The target was dihydrofolate reductase from Tissierellia, the enzyme that reduces dihydrofolate to tetrahydrofolate.

Target sequence: MFAIVNVDENWGIGADNDMLVHLKSDLEFFKETTMGKLILMGRKTYETLPDKKPLPGRRNVILTRSDINPEGYEVIHSPEKAMEIYSEMNPDDFAIIGGAEVYKMFLPYCEKAIITKTHTAFERVEKYFPNLDEYEDWEIESEGETVEDPQIDYHIVVYKNNNVKKWDGVKF

The starting design was a helical minibinder of 66 residues: MSPLERAVREFEEDEEARRRFVRLYREDFEALKAFVRRWYEEHGLGEEVKFGDLLFDLQERMEANQ

The two are predicted to dock like this:
Amino acid sequence: MFAIVNVDENWGIGADNDMLVHLKSDLEFFKETTMGKLILMGRKTYETLPDKKPLPGRRNVILTRSDINPEGYEVIHSPEKAMEIYSEMNPDDFAIIGGAEVYKMFLPYCEKAIITKTHTAFERVEKYFPNLDEYEDWEIESEGETVEDPQIDYHIVVYKNNNVKKWDGVKF
Amino acid sequence: MSPLERAVREFEEDEEARRRFVRLYREDFEALKAFVRRWYEEHGLGEEVKFGDLLFDLQERMEANQ
């Protein structure tokens, strides 16, 4: 299991029910990284997808308490169901793509977090990813070169989790 | 009304628990989990409600209200 996320300099991920920024080359990186894999998302992340359409070539799974059944998605209602599905999969094939509530729930079970760090601090941020630099169990595995972008420069940092929680089949 | 729905309603009607949840959700997720687990255990929910389901439902409601 891995998390993939775009953050500002303060680990901000969203405001006004949208991502803080949309960078074409980062979206291509996201597509390449998640292609052929399971992507787990919350209801709000599903609601922000263009036309609410599932991302092609991926197993699109929504975790929500809501009674929705959008076409092209698998809907689950329990974090433990997500872990049951995950237990049958290669760890590298299960991606957490947001939002904040989903990242917070599953981050202890993630082996890696793939972080796009945008070189700015947005003024209006409502939602945050946990600051991995404050966690003893999380360390930088790799740090990419700066990508120059007409909107905002960024670089990709891969964090590894040195204390991955094991799900016991009963408790979350 | 399901056991989970009753538990969520009881949590939301507990003004002290609700205020503490809102504060900890922004400040310290590990402390939030510990608090919700204690509340869950004190209310004897272990046979009817999964802790993970309660914790996720409360968070999803928090995110919906932003």

The site combined a hydrophobic patch, formed by target L63, P79, V102 and M105, with polar and charged residues that included T64, R65, S78, E80, E101, K104 and K127. The binder met it mainly through helix 4, with further contacts from helices 2 and 3. All structures and effects described here came from comparing computed predictions of the interface, and none was measured. Each variant was made from, and compared with, the best design so far, called the baseline.

Y25R, in helix 2, gave a large predicted loss. The tyrosine had rested against target K104 and made a backbone hydrogen bond with it. With arginine there, the binder could not be placed reliably. A positive charge beside the lysine may have turned a packing contact into repulsion.

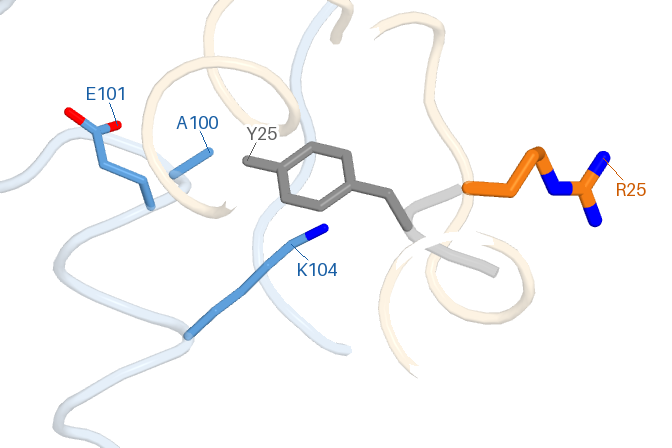
Y25R overlaid on the baseline pose, with the old side chain in gray, the new one in orange and target A100, E101 and K104 in blue. These views use one predicted model apiece and draw its polar contacts as dashes; some don't hold up in repeat predictions, and the text doesn't count them.

In helix 4, L55F was predicted to be very harmful. Leucine had packed against target M105, and the variant had no dependable binding pose. Both side chains are hydrophobic, so the likely difficulty was fitting a larger, rigid ring into the leucine's space.

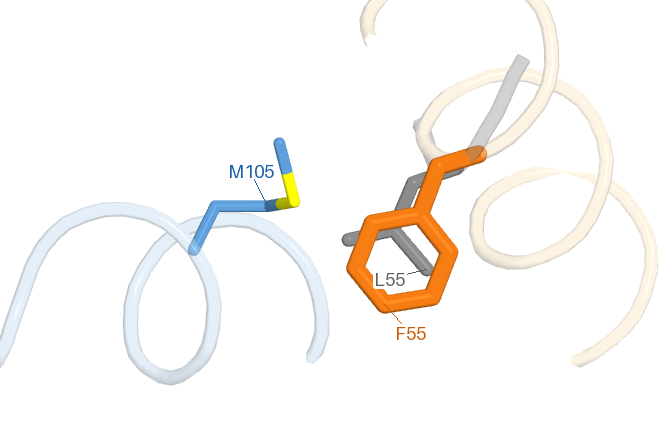
L55F beside target M105.

F56I, at the next position, brought a large predicted loss. Phenylalanine had occupied the middle of the site, touching target L63, T64, R65, P79, E101, V102 and M105. The variant's placement was uncertain, but a shorter, branched side chain probably could not span that surface as the ring had.

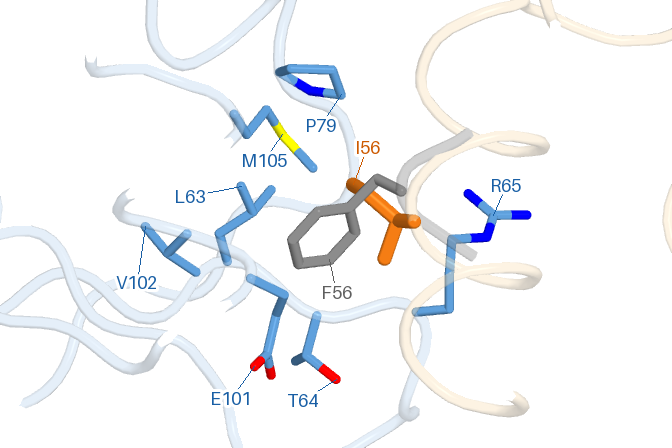
F56I among target L63, T64, R65, P79, E101, V102 and M105.

A64W, late in helix 4, was predicted to do great harm. Alanine had only grazed target R43 and K44, and tryptophan left the complex poorly defined. Light contact need not mean spare room, and the indole may have crowded these residues.

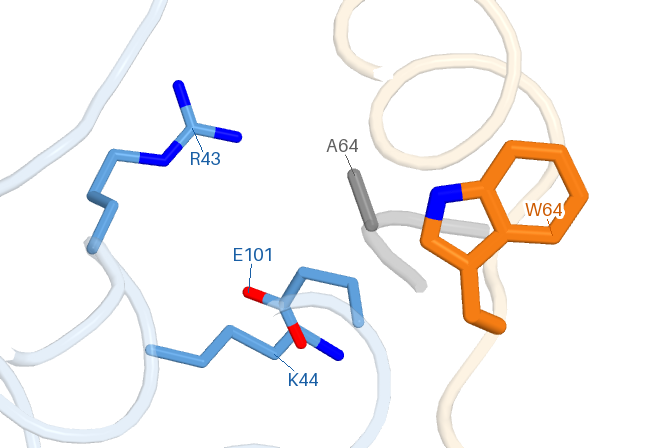
A64W overlaid on the baseline pose near target R43, K44 and E101.

For G52I, early in the same helix, the predicted loss was large. Glycine had lain just within reach of target P79, M105 and F172, whereas the variant found no convincing pose. The absence of a side chain plausibly let the helix approach the target closely.

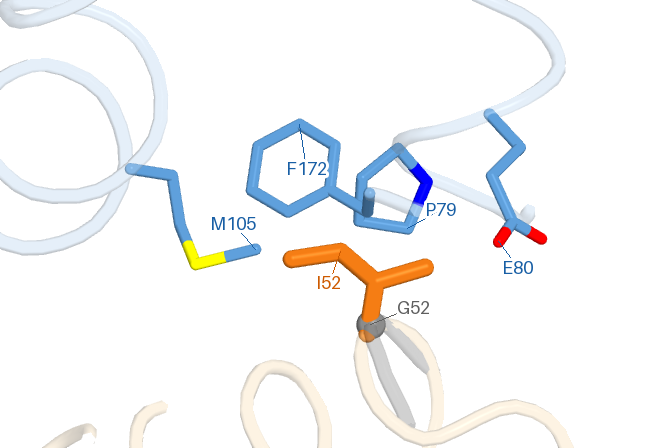
G52I overlaid on the baseline pose near target P79, E80, M105 and F172.

F29R, in helix 3, was predicted to be strongly harmful. The ring had leaned on target K104 and M105, and no reliable complex emerged without it. Arginine presumably offered the methionine a poorer nonpolar surface while bringing a like charge toward the lysine.

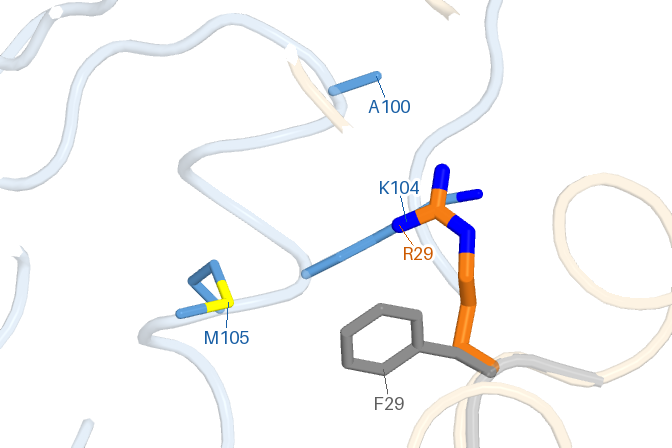
F29R overlaid on the baseline pose near target A100, K104 and M105.

E60W, in helix 4, produced a large predicted loss. Glutamate had fitted against target T64 and R65, hydrogen bonding to the threonine and to the arginine's backbone. The variant could not be positioned with confidence. Tryptophan cannot accept hydrogen bonds as a carboxylate does, and its bulk may have added to the problem.

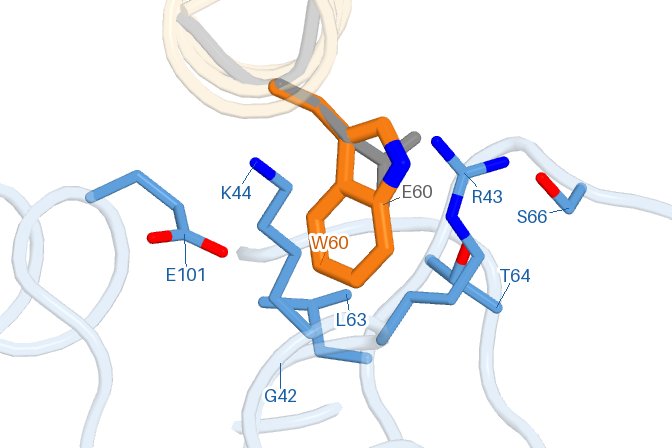
E60W overlaid on the baseline pose, with nearby target residues including R43, K44, T64 and S66.

E63D, a turn further along, was predicted to be very harmful. Glutamate had formed a salt bridge with target K127 and a backbone hydrogen bond with K44, and had touched E101 despite their shared charge. Aspartate kept the charge, yet the pose became uncertain, which suggested that the reach of one extra methylene mattered.

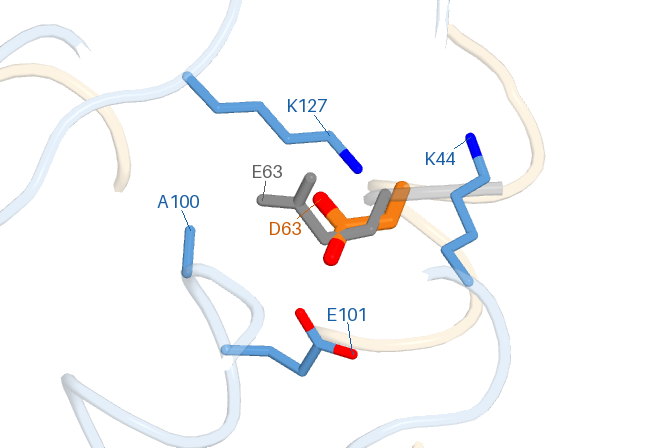
E63D with target K44, A100, E101 and K127.

D53L, also in helix 4, led to a large predicted loss. Aspartate had hydrogen bonded to target S78 while sitting near the negative E80. Leucine removed both the possible repulsion and the ability to make that bond, and gave no trustworthy pose. The polar contact seemed to be worth more than any relief of charge.

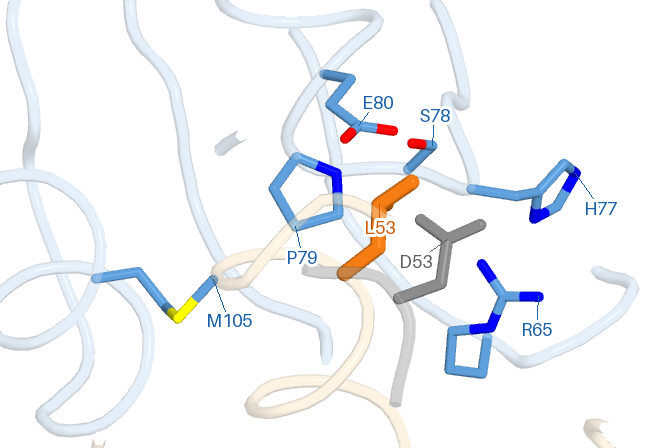
D53L overlaid on the baseline pose, with nearby target residues including S78, P79 and E80.

Q59M, in the middle of helix 4, gave a predicted gain and became the baseline. Glutamine had packed only against target E101, while methionine also reached K104 and M105. Its flexible, nonpolar chain probably suited the edge of the hydrophobic patch better than an amide did. Elsewhere, binder E63 gained contact with target A100 and a backbone hydrogen bond with K127. Binder D53 no longer lay close to target E80, although binder E60 now approached the like charge of target E101.

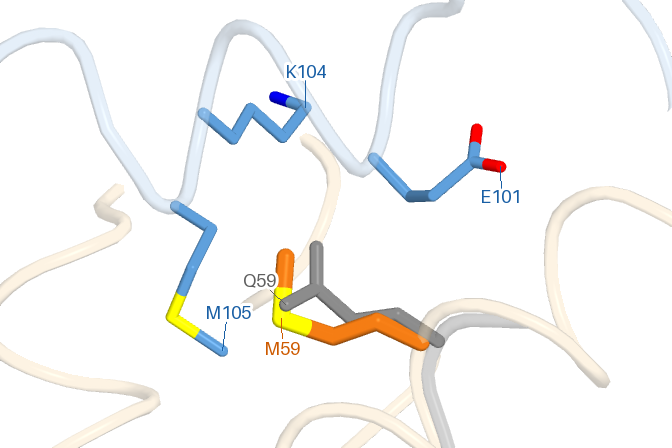
Q59M with target E101, K104 and M105.

D57A, on the same helix, was predicted to be highly harmful, so the baseline kept Q59M alone. Alanine still touched target R65 but could not form the aspartate's salt bridge. Binder D53 also lost its hydrogen bond to target S78, and binder F56 lost contact with target E101 and V102. The salt bridge may therefore have helped seat this whole stretch of helix.

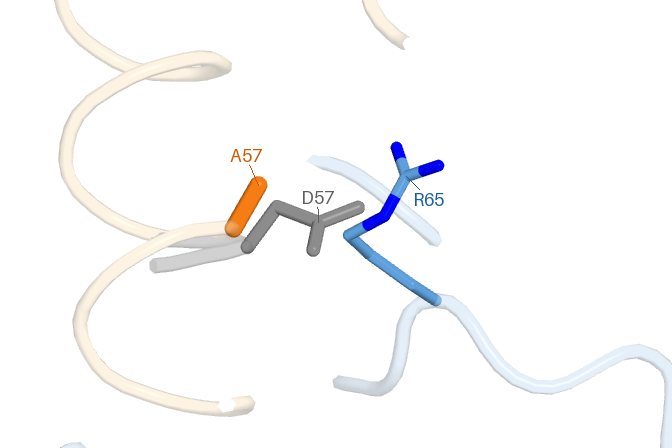
D57A beside target R65.

M62L, in helix 4, was predicted to be helpful, and the baseline became Q59M/M62L. Neither side chain made a consistent contact with the target. Meanwhile, binder F56 lost contact with target T64, and binder M59 with target K104. These contacts did not explain the gain, which might have arisen within the binder's own fold.

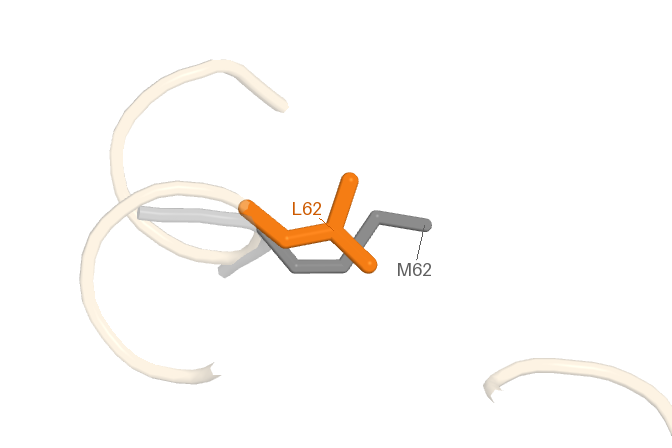
M62L, with no target residue near enough to be drawn.

Y25W, in helix 2, caused a large predicted loss. Tyrosine had retained its packing and backbone hydrogen bond with target K104, but the tryptophan variant had no well-defined placement. Taken with Y25R, this suggested a need for tyrosine's particular size and shape, since even another neutral aromatic residue did not substitute.

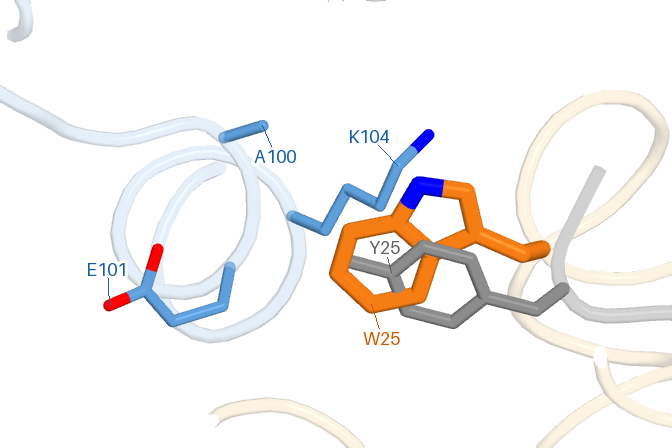
Y25W with target A100, E101 and K104.

F51M, at the start of helix 4, was predicted to be harmful. Both side chains merely brushed target F172, and binder M59 regained its contact with target K104. The interface thus offered no clear reason for the loss.

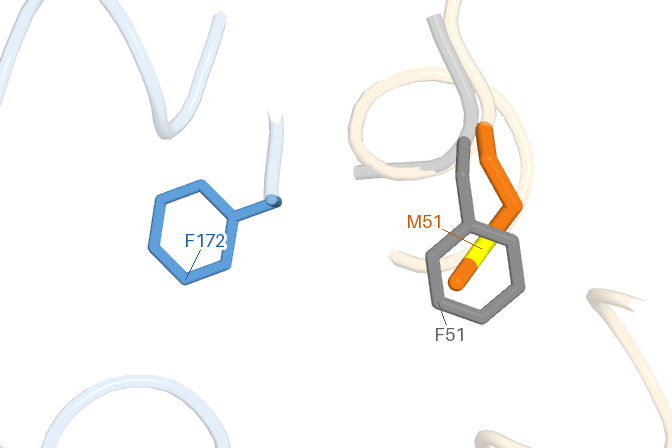
F51M beside target F172.

With E63I, in helix 4, came a large predicted loss. In the baseline, glutamate had lain against target E101 and held K127 through a salt bridge and a backbone hydrogen bond. Isoleucine removed the charge, and the pose became unreliable. Together with E63D, the result pointed to a need for both negative charge and length.

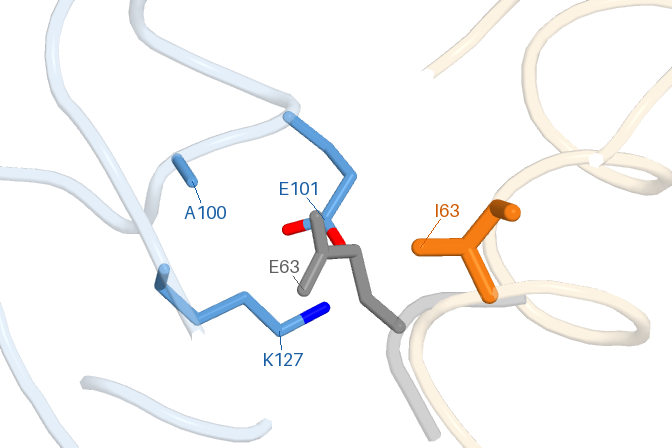
E63I with target A100, E101 and K127.

R61K, in the same helix, resulted in a predicted loss. Arginine had packed against target R65 despite their like charges, whereas lysine made no lasting target contact. Flat guanidinium groups can stack on one another, which may be why keeping the charge alone was insufficient.

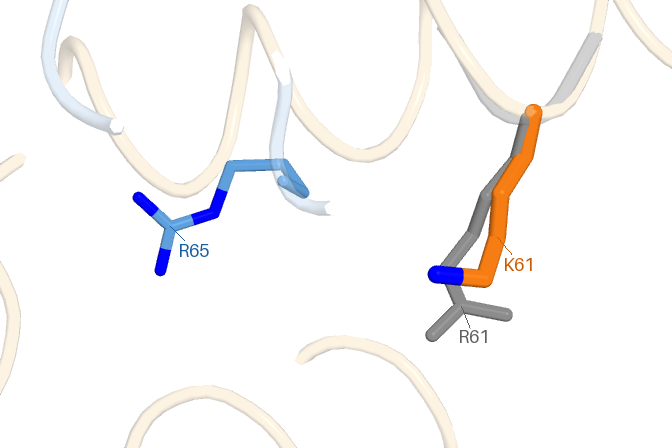
R61K beside target R65.

The best design overall was Q59M/M62L, which showed a large predicted gain over the start and had a confidently modelled interface.

Final sequence: MSPLERAVREFEEDEEARRRFVRLYREDFEALKAFVRRWYEEHGLGEEVKFGDLLFDLMERLEANQ

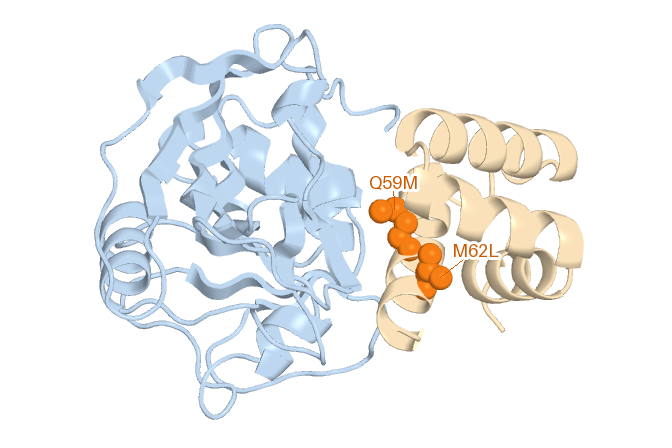
The whole final complex, with the target in pale blue, the binder in pale orange and the side chains changed by Q59M/M62L as orange spheres.

Against this target, the predictions favored a closely fitted hydrophobic center. Binder F56 supplied an aromatic ring across the patch, L55 and M59 supplied medium-sized nonpolar chains against target M105, and Y25 and F29 laid their rings against target K104. Around that center, they favored acidic binder residues with specific partners: D53 with target S78, D57 with target R65, E60 with target T64 and the R65 backbone, and the long E63 with target K127. They also preferred arginine at binder position 61 and, for reasons the contacts left open, phenylalanine at 51 and leucine at 62. The changes to avoid in the binder were added bulk at 25, 52, 55 or 64, positive charge facing target K104, loss of the ring at 56, and removal of those acidic groups or shortening of the one at 63.